Student: Which surface of the target does this antibody Fv cover?

Tutor: A set of strands and their adjoining loops on a bacterial plasmid stabilization protein.

Student: Here is the target: MKILFSKKAEKYLASLPPRIALHILDRIQKIPEGDIKPLSGRKGEYRLRMGKYRVLFFIEKEDIYVVKIDTRGDIYKH

And the starting Fv: VH: QVQLQQPGSELVRPGASVKLSCKASGYNFTNYPIHWVKQRPGQGLEWIGNIIPRFGSTNYNEKFKRKATLTVDTSSNTAYMELSSLTSEDSAVYFCTVLSSDYWGQGTSVTVSS VL: DVVMTQTPLSLPVSLGDQASISCRSSQSLLDEFDINRLHWYLQKPGQSPKLLIYKASNRESGVPDRFSGSGSGTDFTLKISRVEAEDLGVYFCSQSYQLPYTFGGGTKLEIK

How should I read the outcomes?

Tutor: Structures and binding outcomes alike are computed, not measured. Numbering runs sequentially along each chain, with no antibody scheme. Binder residues are marked VH or VL; all others are the target's.

Student: The first design changes VH arginine 54 to lysine and VL phenylalanine 33 to leucine. The arginine touches Pro32; the phenylalanine nestles among Leu4, Phe5, Ser6, Phe58, Tyr65, Val66 and Val67. Beneficial, detrimental or neutral?

Tutor: Strongly detrimental, by prediction, with no reliable bound arrangement. Leucine may underfill that largely hydrophobic patch, though either mutation could be responsible. The start remains the working design.

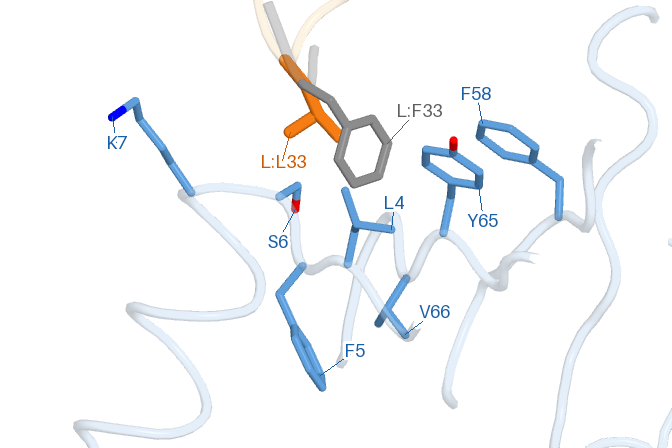
VL phenylalanine 33 (gray) to leucine (orange), overlaid on the earlier pose, with target Phe5, Phe58 and Tyr65 in blue. Dashes in these pictures mark polar contacts in a single prediction; a bond that most other predictions lack is treated as absent in the text.

Student: VL glutamate 60 forms a salt bridge with Lys61. Should mutating it to alanine be avoided?

Tutor: Not necessarily; predicted binding is about the same. The bridge goes, as does VH Ser100's contact with target Glu60, so both seem dispensable. The mutation isn't kept.

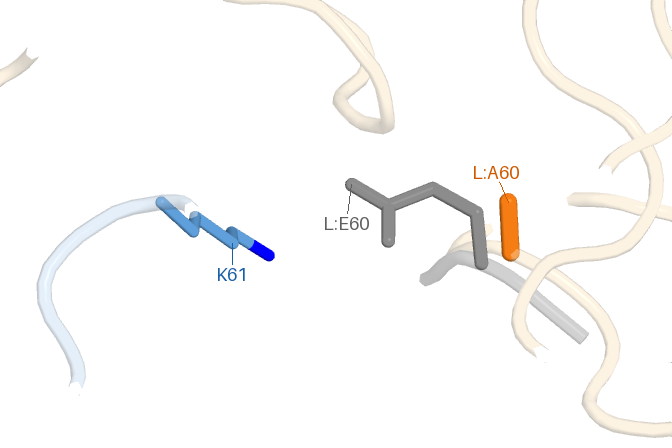
VL glutamate 60 to alanine, with target Lys61.

Student: Take VL glutamate 32 to lysine with VL leucine 99 to serine. The glutamate touches Val67, near the like-charged Glu45; the leucine lies against Arg42 and Gly44, with backbone hydrogen bonding to Arg42. Is the binder less sticky?

Tutor: Yes, far less in the model, which finds no dependable placement. Losing leucine's packing may matter, but the mutations aren't separated.

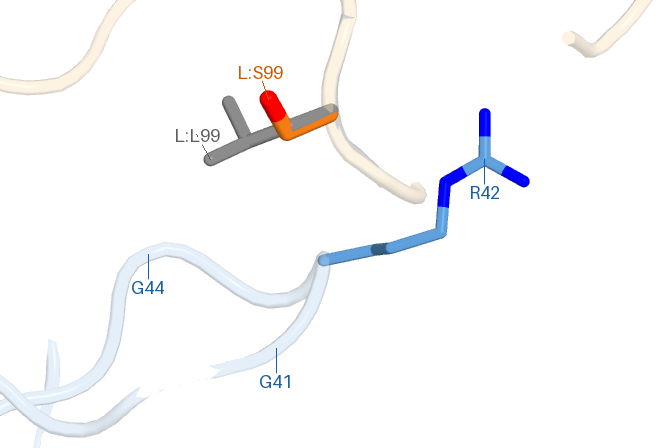
VL leucine 99 to serine, overlaid on the earlier pose, with target Arg42 and Gly44.

Student: How would you label VH arginine 54 to serine with VL arginine 37 to lysine? The former touches Pro32; the latter rests on Phe58 and forms a salt bridge with target Glu60.

Tutor: Very detrimental to predicted binding, leaving the pose uncertain. Lysine keeps the charge but may lack the reach and flat guanidinium group of arginine. The serine could also contribute.

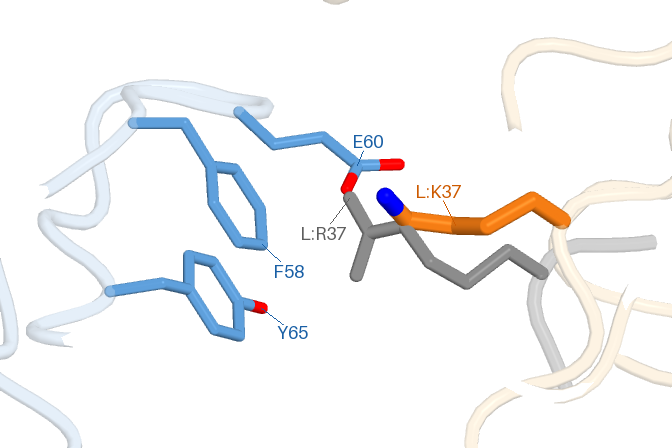
VL arginine 37 to lysine, with target Phe58, Glu60 and Tyr65.

Student: Should I avoid VL phenylalanine 33 to tryptophan with VL tyrosine 97 to leucine? The phenylalanine occupies the hydrophobic patch, and the tyrosine hydrogen-bonds to Lys43.

Tutor: Yes, predicted binding drops sharply, and no convincing complex emerges. Tryptophan may be too bulky, and leucine's side chain cannot hydrogen-bond.

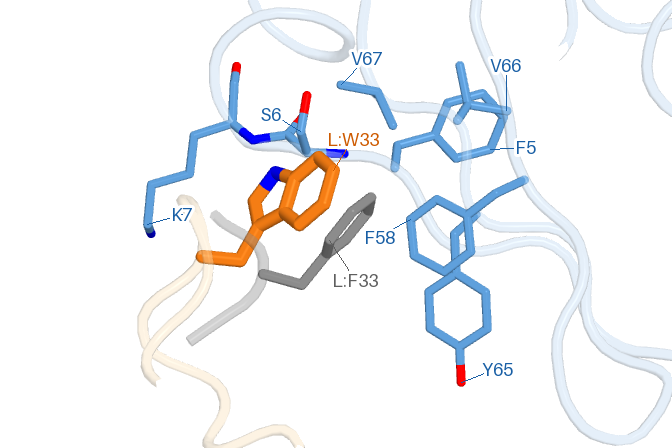
VL phenylalanine 33 to tryptophan, overlaid on the earlier pose, with target Phe5, Phe58 and Tyr65.

Student: Does VL arginine 37 to glutamine, alone at the Phe58 and Glu60 contact, make the binder less sticky?

Tutor: Yes, much less, by prediction, with no trustworthy pose. This isolates the arginine: shorter, uncharged glutamine presumably cannot replace its salt bridge and packing.

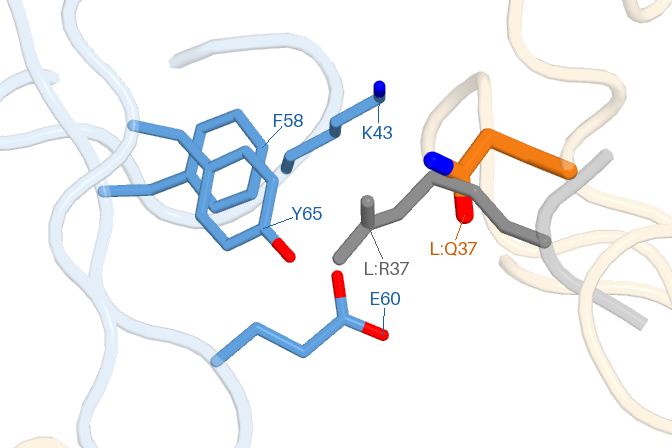
VL arginine 37 to glutamine, with target Phe58, Glu60 and Tyr65.

Student: Which label fits VL tyrosine 97 to asparagine, at the hydrogen bond with Lys43?

Tutor: Neutral, as computed, and it isn't kept. Asparagine preserves that bond, suggesting the ring is optional. Elsewhere, gains and losses may cancel: VL Glu32 pairs with Lys43, for example, while VH Asn31 leaves Pro32.

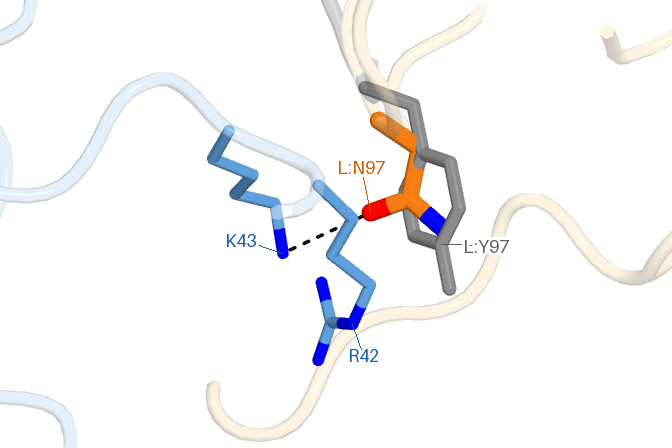
VL tyrosine 97 to asparagine, with target Arg42 and Lys43.

Student: Should VL phenylalanine 33 to methionine, alone in the hydrophobic patch, be avoided?

Tutor: Yes, modelled binding falls steeply and the placement becomes unreliable. Hydrophobicity alone seems insufficient; a flexible chain probably cannot reproduce the ring's fit.

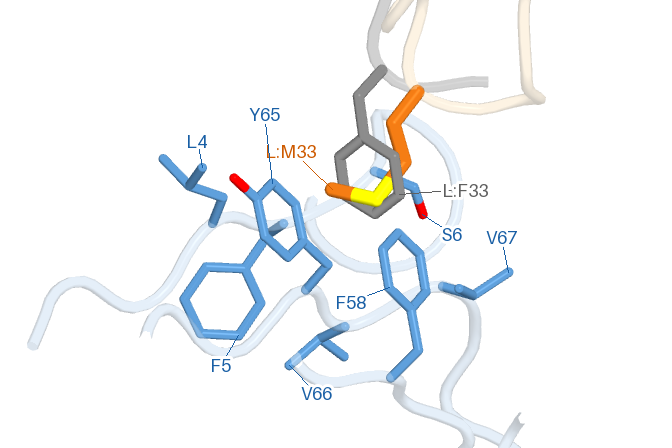
VL phenylalanine 33 to methionine, with target Leu4, Phe58 and Tyr65.

Student: Consider VL arginine 37 to phenylalanine with VL tyrosine 97 to lysine. The arginine meets Phe58 and Glu60, the tyrosine Lys43. Less sticky?

Tutor: Yes, predicted to be far less so, without a credible pose. Phenylalanine cannot form the salt bridge, and lysine might repel Lys43.

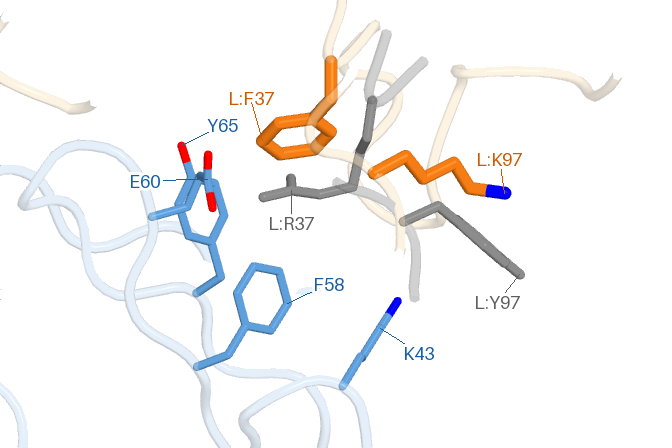
VL arginine 37 to phenylalanine and VL tyrosine 97 to lysine, with target Lys43, Phe58 and Glu60.

Student: Choose a label for VH tyrosine 32 to glutamine with VL leucine 99 to phenylalanine. The tyrosine touches Glu62, the leucine Arg42 and Gly44.

Tutor: Strongly beneficial, by prediction; this becomes the working design. Glutamine makes no lasting contact, while phenylalanine retains the packing and the backbone-to-backbone bond with Arg42. VL Lys55 gains a salt bridge to target Glu60. The ring may cover the loop better, but neither mutation can take sole credit.

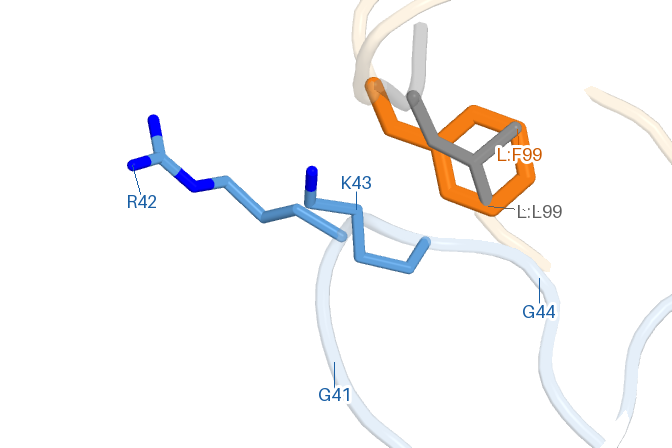
VL leucine 99 to phenylalanine, with target Arg42, Lys43 and Gly44.

Student: Should I avoid VH serine 57 to valine with VL phenylalanine 99 to glutamine? The serine touches Pro38, and the phenylalanine holds the Arg42 loop.

Tutor: Yes, predicted binding drops. Valine still meets Pro38, but glutamine only grazes the loop and loses the backbone bond. That probably outweighs a new salt bridge between VL Asp34 and Lys7, though valine may share the blame.

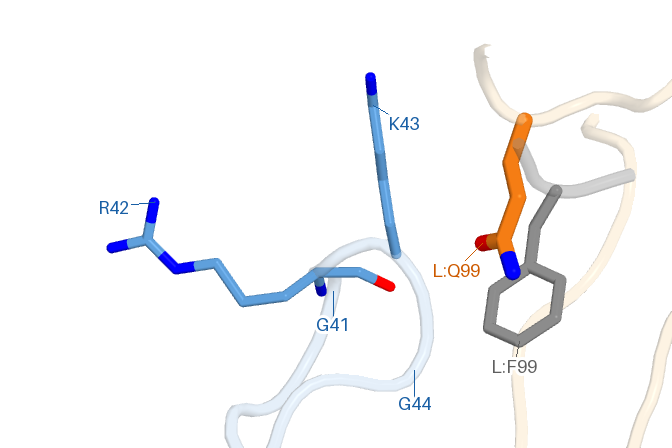
VL phenylalanine 99 to glutamine, with target Arg42, Lys43 and Gly44.

Student: VL glutamate 32 now just brushes Ser6 and Val67. Does mutating it to valine reduce stickiness?

Tutor: No, the binder is predicted to be stickier, and this becomes the working design. Valine brushes the same residues, and VL Glu60 loses its bridge to Lys61, so the contacts don't explain the gain.

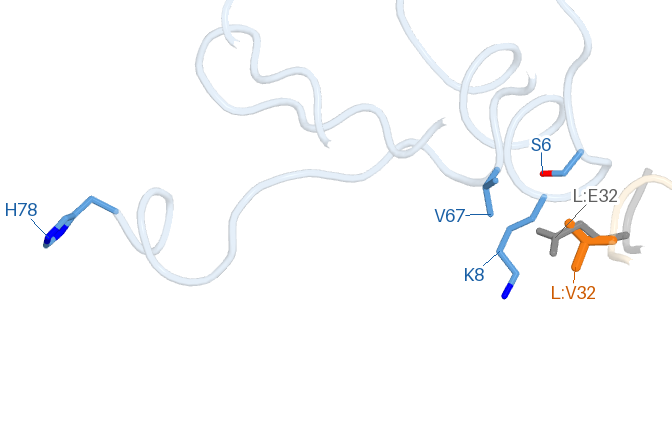
VL glutamate 32 to valine, with target Ser6 and Val67.

Student: What label suits VL phenylalanine 33 to tryptophan with VL arginine 37 to isoleucine, at the hydrophobic patch and the bridge to target Glu60?

Tutor: Severely detrimental in the model, with no settled pose. Crowding the patch and removing the charge could each be responsible.

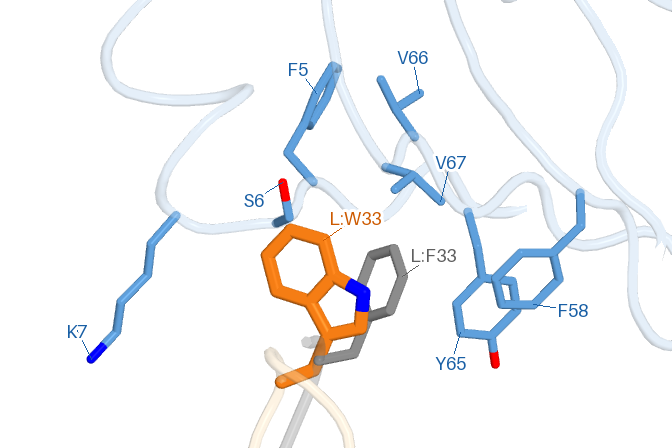
VL phenylalanine 33 to tryptophan, overlaid on the earlier pose, with target Phe58, Tyr65 and Val67.

Student: Should VH asparagine 31 to methionine with VH isoleucine 52 to methionine be avoided? The asparagine currently lacks a stable partner; the isoleucine touches Tyr46.

Tutor: No, the pair boosts predicted binding and joins the working design. Both methionines reach Ile59, and VH Met31 also meets Pro32. VH Phe55 regains Pro32, and VH Ser57 hydrogen-bonds to Tyr46. Fuller hydrophobic packing is a plausible joint cause.

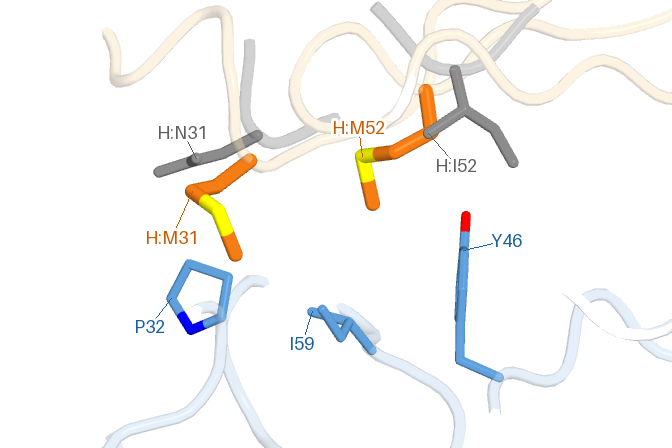
VH asparagine 31 to methionine and VH isoleucine 52 to methionine, with target Pro32, Tyr46 and Ile59.

Student: With VL phenylalanine 33 to proline, in the patch around Phe58 and Tyr65, is the binder less sticky?

Tutor: Yes, far less, as modelled. Proline has no sustained contact with the target. New bonds to Lys43 from VL Asp31 and VL Tyr97 apparently cannot compensate for the vacated patch.

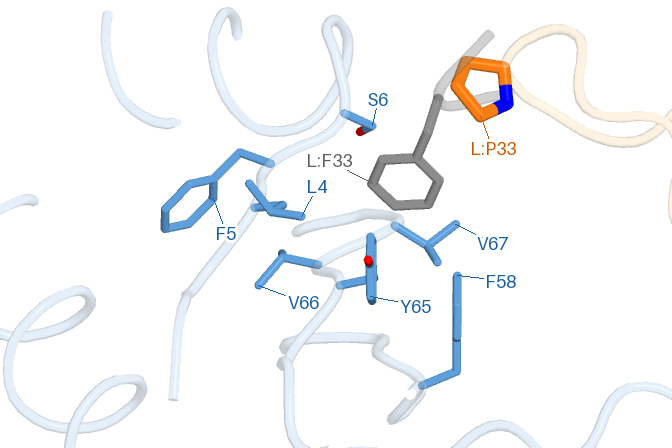
VL phenylalanine 33 to proline, with target Phe5, Phe58 and Tyr65.

Student: Take VH glutamine 32 to isoleucine with VL arginine 37 to histidine. The glutamine skims Lys61 and Glu62; the arginine engages Phe58 and Glu60. Beneficial, detrimental or neutral?

Tutor: Highly detrimental, by prediction. Isoleucine touches Glu62. Histidine stays against Phe58 but offers Glu60 only a hydrogen bond. Losing the salt bridge is a likely cause, although VH Phe55 and VH Ser57 also lose contacts.

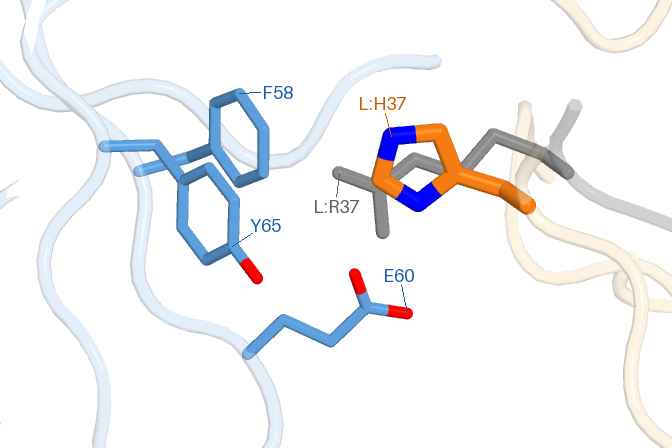
VL arginine 37 to histidine, with target Phe58, Glu60 and Tyr65.

Student: Which design is best overall?

Tutor: The one carrying VH Met31, Gln32 and Met52 with VL Val32 and Phe99. It is predicted to bind far better than the start, with a confidently modelled interface: VH: QVQLQQPGSELVRPGASVKLSCKASGYNFTMQPIHWVKQRPGQGLEWIGNIMPRFGSTNYNEKFKRKATLTVDTSSNTAYMELSSLTSEDSAVYFCTVLSSDYWGQGTSVTVSS VL: DVVMTQTPLSLPVSLGDQASISCRSSQSLLDVFDINRLHWYLQKPGQSPKLLIYKASNRESGVPDRFSGSGSGTDFTLKISRVEAEDLGVYFCSQSYQFPYTFGGGTKLEIK

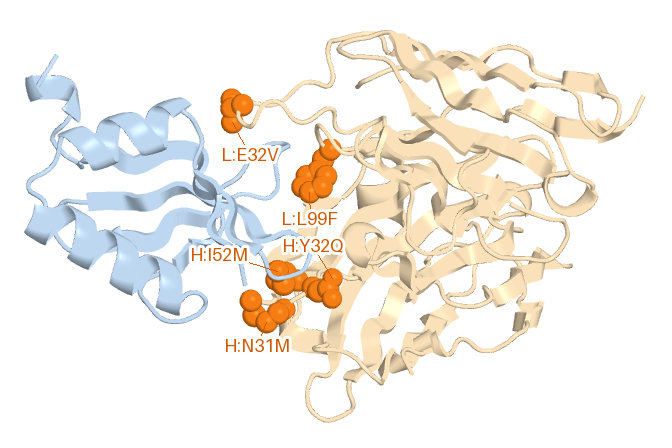
The final complex, target pale blue and binder pale orange, with side chains that differ from the start as orange spheres.

Student: So what does this target want from a binder?

Tutor: The predictions favor two anchors: phenylalanine at VL 33 in the hydrophobic patch, and arginine at VL 37 against Phe58 and Glu60. Every design replacing either fares far worse, so avoid even conservative swaps there.

Around them, the predictions favor a large hydrophobic residue over a polar one at VL 99, keeping the backbone bond to Arg42, and methionines at VH 31 and 52 over Ile59, although both lessons rest on paired mutations. Valine is preferred to glutamate at VL 32. There appears to be more freedom at VL 60, which tolerates alanine, and at VL 97, where asparagine can stand in for tyrosine.